A binder for this site on the urease accessory protein UreE from Paenibacillus has to cover exposed methionine and aromatic side chains while accommodating the charged residues and polar backbone around them. The structures and binding effects described here all come from computation, and none is an experimental result.

Target sequence: MIIEQIVTHIGQLASTERENRHLEKVYLPSDDLVKRIQRVVTDHGRELGISLRQPIDLSHGDVLYMDNDNLIVVEVLPEDILVIHPRSMKEMGDIAHKLGNRHLPAQFEREQMLVQYDYLVEEMLSHLGIPHTHEKKKVSQPFRHVGHSHG

Starting minibinder, 86 residues: GLSSSQQQSLMEAFGEMGEMIENGELDEDDEEAVMNVMEKLMREHGFTDKEVEEAMKAFEGEPNALAAMFKIFKLFFSLEEEEESQ

Predicted structure:
Amino acid sequence: MIIEQIVTHIGQLASTERENRHLEKVYLPSDDLVKRIQRVVTDHGRELGISLRQPIDLSHGDVLYMDNDNLIVVEVLPEDILVIHPRSMKEMGDIAHKLGNRHLPAQFEREQMLVQYDYLVEEMLSHLGIPHTHEKKKVSQPFRHVGHSHG
Amino acid sequence: GLSSSQQQSLMEAFGEMGEMIENGELDEDDEEAVMNVMEKLMREHGFTDKEVEEAMKAFEGEPNALAAMFKIFKLFFSLEEEEESQ
């Protein structure tokens, strides 16, 4: 089976549409969400080819296949995340400066910053006294590891 | 997303603003003053007028300057990289 487009998002389906269909999941690490061409296996052992025609990333909750009886949905695997809670603009600036100097990708949500777990980063946050937690989270968007090309 | 050097420039501008707040030169609760300082710092770090305008729009509808800063970071770090030959 070759998937050439994302059908919809699970959040766009009514509960009856989800509950009336057999659910299969494609578990992906967040770093694989950017792979528009890949071979995957569902949690029921079904092999799929993903070959998206559009220049889009996959997301947690994307519906890859839907018929009257079946749904196949992307589910992002949990990964170790530092959730950072800067309390002031100074703290935010300090973290942003140090992460930028290390070329570490970050995501920003309402009132929190997310980075992939690294013990050196956690040690830095502890040294700066900045509130943070180490959590296992499913991130909906990939972390984009930007190289240190000219900028 | 911003290039690595643009991300570093934005982070440095915020660091300078944080230092001003710590030194008492800027009240982080004075949204208008924060907006003015952020605008100046972004220009000093080479951001375009368009990028500055987008950042200043982040202050609309946000309850405080810190929330606006999270919105600015989310905007600039969640955009796709622009082609260098644009």

The binder initially uses mainly helices 1 and 4 to surround target M89 and cover target M92 and F108. Each variant is made from, and compared with, the baseline, meaning the best design up to that point.

M11F/L79P improves predicted binding and becomes the baseline. Binder M11 contacts target A96 and F108, and the phenylalanine keeps both while adding target L99, G100 and A106. Position 79 has no steady contact in either form, so fuller coverage of this hydrophobic patch is the likely cause.

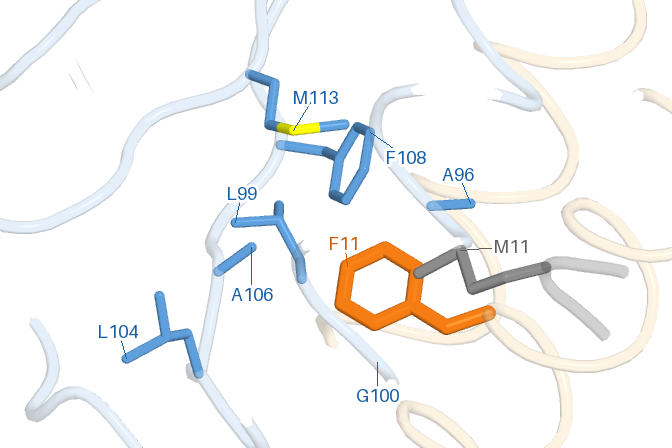
M11F among target A96, L99, G100, A106 and F108, with the old side chain gray, the new one orange and target residues blue. In every panel, a dashed line is a polar contact in that particular model; some don't hold up in repeat predictions, and the text doesn't count them.

E28L/E80T is predicted to be very harmful, leaving no reliable bound structure. Binder loop residue E28 hydrogen-bonds to the backbone of target M89, which a leucine side chain cannot do. That loss is the likelier cause, since binder E80 has no stable partner in the baseline.

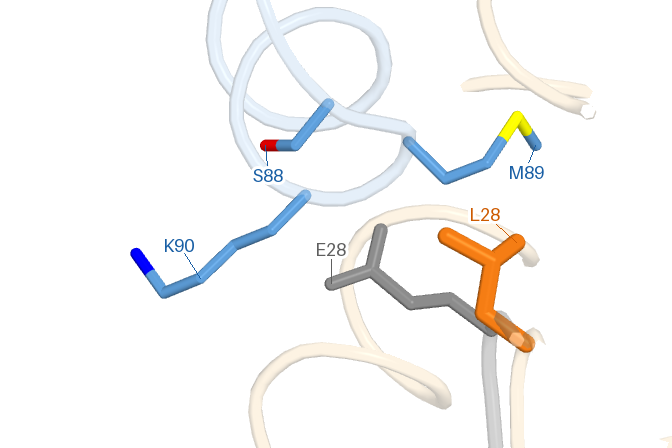
E28L overlaid on the baseline pose, beside target S88, M89 and K90.

With K74E/E80L, predicted binding is essentially unchanged, and the baseline stays. In helix 4, the glutamate retains the lysine's contact with target F108, adds target E109 and hydrogen-bonds to the backbone of target R110. These extra contacts bring no evident benefit, and position 80 remains unengaged.

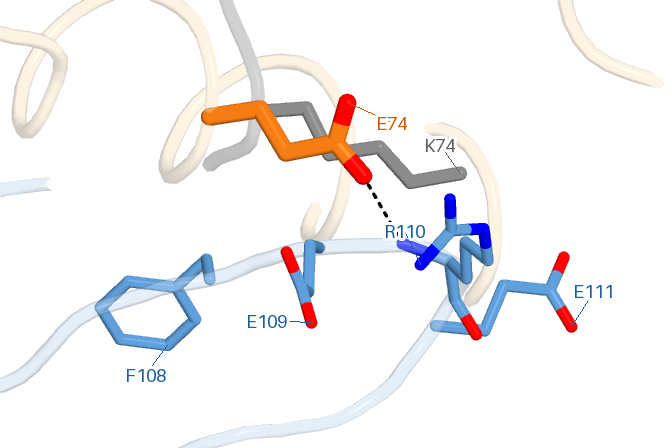
K74E near target F108, E109, R110 and E111.

Predicted affinity decreases with M69Y/E81K. The tyrosine in helix 4 reaches target M92 as well as M89, while binder V34 replaces binder M17 against target M89. The bulky ring may disturb its neighbours, although position 81 also loses a faint contact with target Q141.

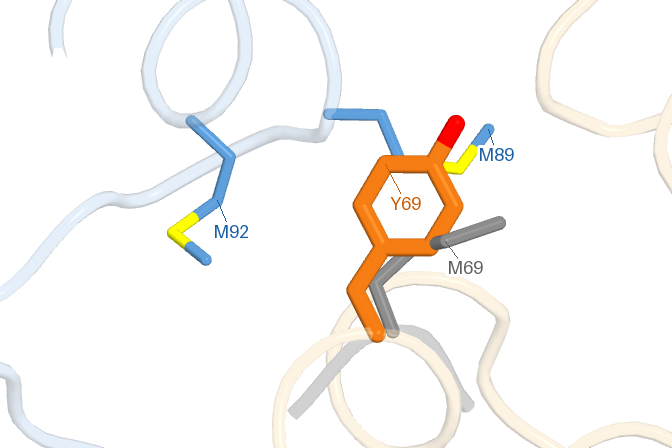
M69Y beside target M89 and M92.

F11I/E80Y sharply reduces predicted binding, and the complex cannot be modelled with confidence. Binder E80 has no steady contact to lose, which points to position 11. The shorter, branched isoleucine probably cannot span target A96, L99, G100, A106 and F108 as the ring does.

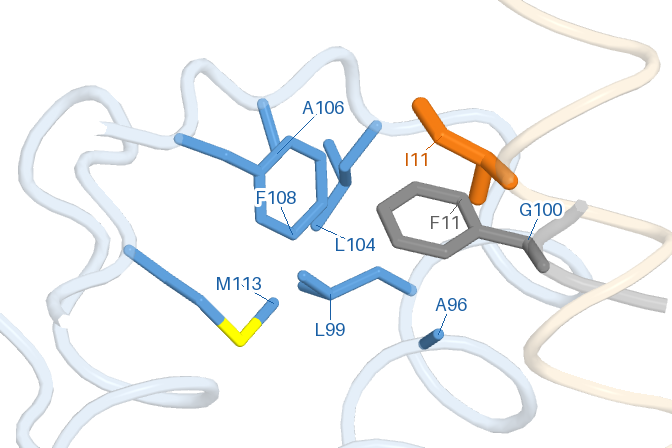
F11I among target A96, L99, G100, A106 and F108.

S4P/M69T greatly increases predicted affinity, and both substitutions are carried forward. Where binder S4 has no lasting contact, proline rests against target R144 and V146, and its position near the start of helix 1 is one where helices tolerate proline. Threonine keeps target M89 and adds M92, perhaps fitting more easily than a large residue. Elsewhere, binder I21 gains target K90 and binder E28 loses its packing against target M89. Neither substitution can be credited alone.

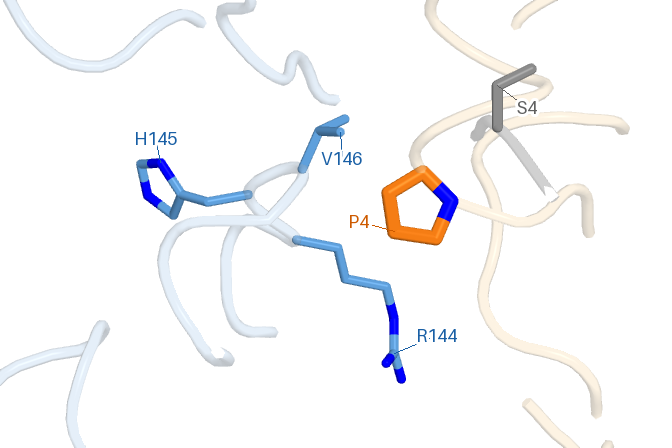
S4P beside target R144, H145 and V146, with the old binder overlaid on the new pose.

Predicted binding is greatly reduced by G15L/A67I, which yields no dependable pose. Binder G15, in helix 1, just grazes target G93, A96 and H97, so leucine may be too large for the gap between the helices. Binder A67 has no steady target contact, but isoleucine there could affect the binder's own fold.

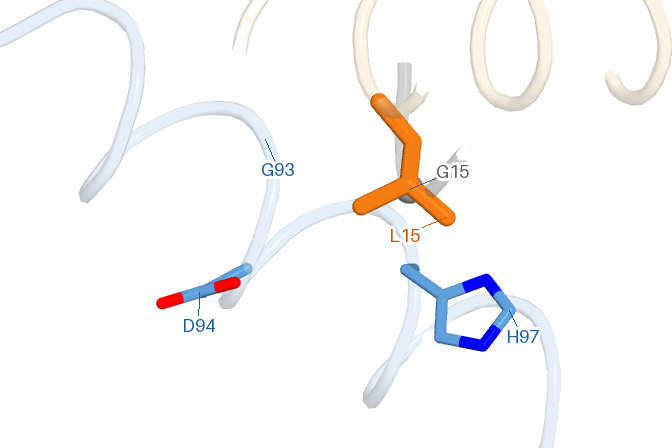
G15L facing target G93, D94 and H97.

S5E/G18S/L66H is predicted to be helpful and becomes the baseline. Position 5 goes from brushing target V146 to lying against it and hydrogen-bonding to the backbone of target G147. Binder G18 only skims target K90 and G93, whereas serine contacts G93 and hydrogen-bonds to target K90 and D94. In helix 4, histidine gives up the leucine's contact with target M89, keeps R87, S88 and M92, and bonds to the target backbone at P86 and S88. Satisfying these polar groups plausibly helps, even though binder F11 loses target A106 and F108.

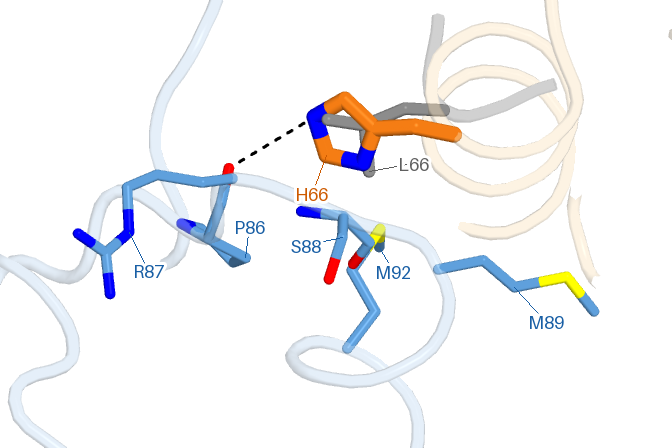
L66H beside target P86, R87, S88, M89 and M92.

The partial reversal E5S/H66L reduces predicted binding. The hydrogen bonds to target G147, P86 and S88 disappear, and the contact with target V146 fades. Binder S18 is still present, so E5, H66 or both appear to contribute in their own right.

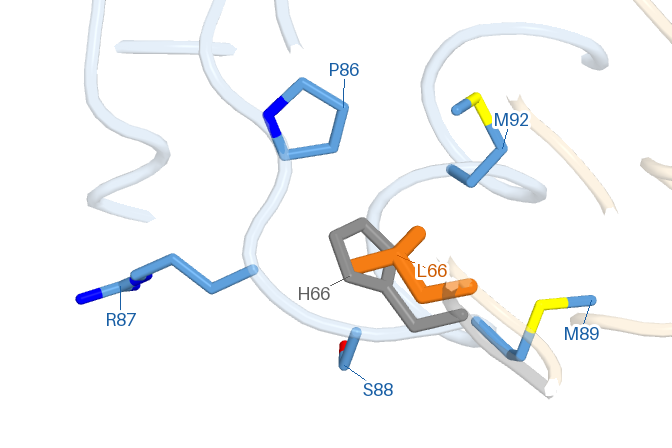
H66L beside target P86, R87, S88, M89 and M92.

S18A/E84Y is predicted to be harmless, though it is not adopted. Alanine sits against target G93 and D94 without the serine's hydrogen bonds, suggesting that those bonds are dispensable. Position 84, in the binder's tail, has no steady partner either way.

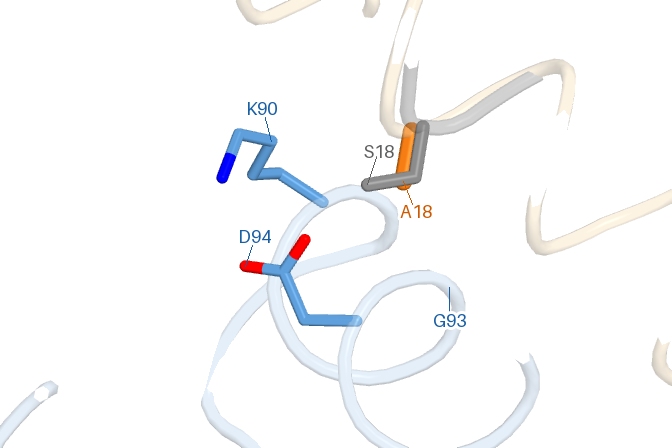
S18A facing target K90, G93 and D94.

Predicted affinity decreases steeply with M17V/H66S. Valine in helix 1 still touches target M89, but serine keeps only target S88 from the histidine's contacts and makes neither backbone hydrogen bond. Binder E5 also loses its bond to target G147. Serine is probably too short, although the valine may share responsibility.

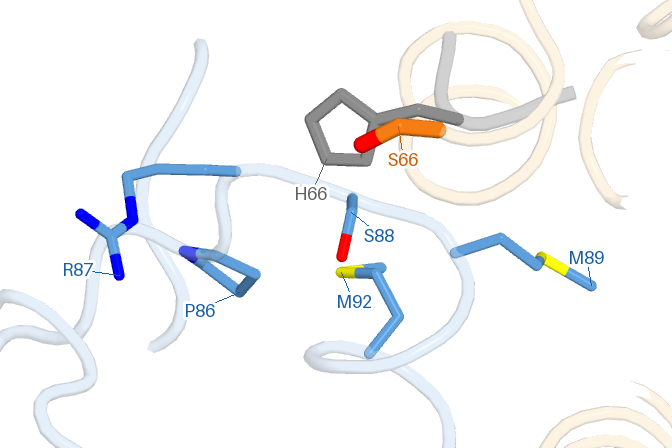
H66S beside target P86, R87, S88, M89 and M92.

For G15A/E28I, predicted binding is strongly reduced and no trustworthy pose emerges. Isoleucine cannot reproduce the hydrogen bonds from binder E28 to the backbone of target M89 and K90. Even a methyl group at position 15 might also crowd target G93, A96 and H97, so either substitution could be responsible.

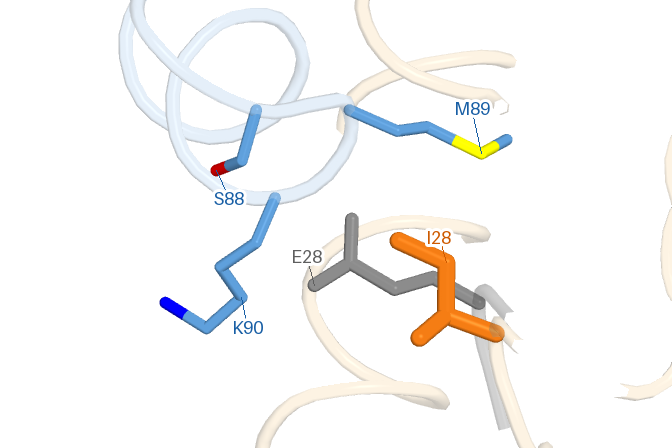
E28I overlaid on the baseline pose, beside target S88, M89 and K90.

E5M/F14S/T69M is predicted to be very harmful. Methionine at position 5 loses the bond to target G147 and scarcely reaches target V146. In helix 1, F14S trades contact with target M89 for glancing contacts with target G93 and A96. Methionine at position 69 keeps target M92 and regains M89, but binder V34 and A65 lose that residue. Disrupted packing around target M89 may explain part of the decline.

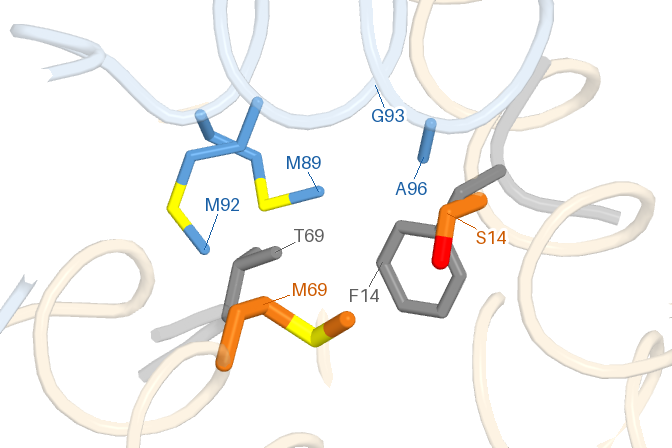
T69M and F14S near target M89, M92, G93 and A96.

F73L/P79K lowers predicted affinity. Leucine in helix 4 retains target M92 and F108, while lysine in the tail only brushes target Q141 and R144, where proline rests against Q141. Binder F14 and A65 lose target M89 as binder T69 gains it. These mixed changes do not single out a cause.

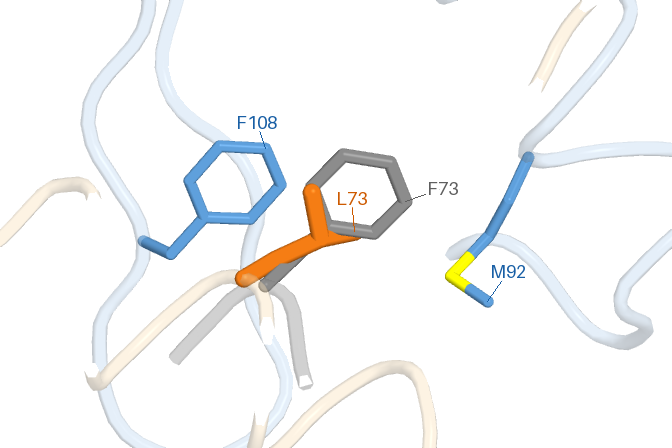
F73L beside target M92 and F108.

M17R/A65V causes a large drop in predicted binding, with no reliable placement of the binder. Both original residues, in helices 1 and 4, touch target M89. Arginine would bring charge into this nonpolar cluster and valine would add bulk, and either might disrupt it.

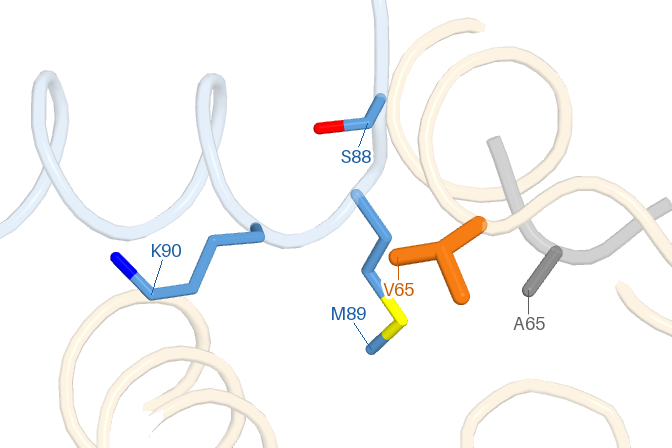
A65V overlaid on the baseline pose, beside target S88, M89 and K90.

With F11S/H66K, predicted affinity decreases greatly. Serine exchanges the ring's packing against target A96, L99 and G100 for backbone hydrogen bonds to target A96 and H97. Lysine loses the histidine's hydrogen bonds and touches only target M92. The pose shifts and binder P4 leaves target R144, H145 and V146, plausibly because anchors on both helices are removed together.

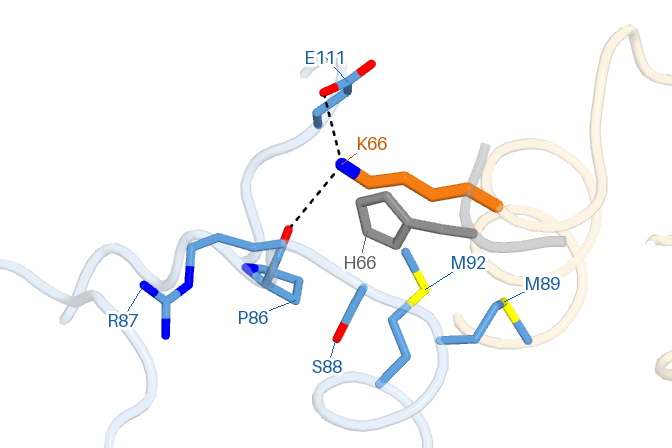
H66K near target P86, R87, S88, M89, M92 and E111.

The best design overall is S4P/S5E/M11F/G18S/L66H/M69T/L79P, with a confidently modelled interface and predicted binding greatly improved over the start.

Final sequence: GLSPEQQQSLFEAFGEMSEMIENGELDEDDEEAVMNVMEKLMREHGFTDKEVEEAMKAFEGEPNAHAATFKIFKLFFSPEEEEESQ

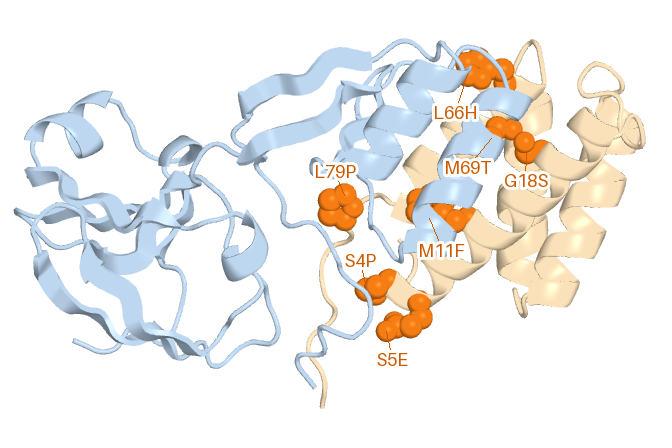
The final complex, with the target pale blue, the binder pale orange and side chains that differ from the start as orange spheres.

The predictions favor a nonpolar enclosure for target M89, formed by binder F14, M17, I21, V34 and A65, together with aromatic coverage of the adjoining surface. Binder F11 covers target A96, L99 and G100, while binder F70, F73 and F77 gather around target M92 and F108. Compact threonine appears to suit binder position 69, and proline at position 4 extends the interface to target R144 through V146, though these two arrive together.

Around this core, the predictions favor side chains that reach the target backbone: binder E28 for target M89 and K90, binder H66 for target P86 and S88, and binder E5 for target G147. Binder position 18 accepts serine or alanine, and positions 74, 80 and 84 appear tolerant.

Because every variant combines substitutions, what to avoid is an inference. The predictions disfavor replacing binder F11 or F14 with smaller residues, enlarging G15 or A65, placing charge at position 17 or bulk at 69, making position 28 hydrophobic, and exchanging H66 for leucine, serine or lysine.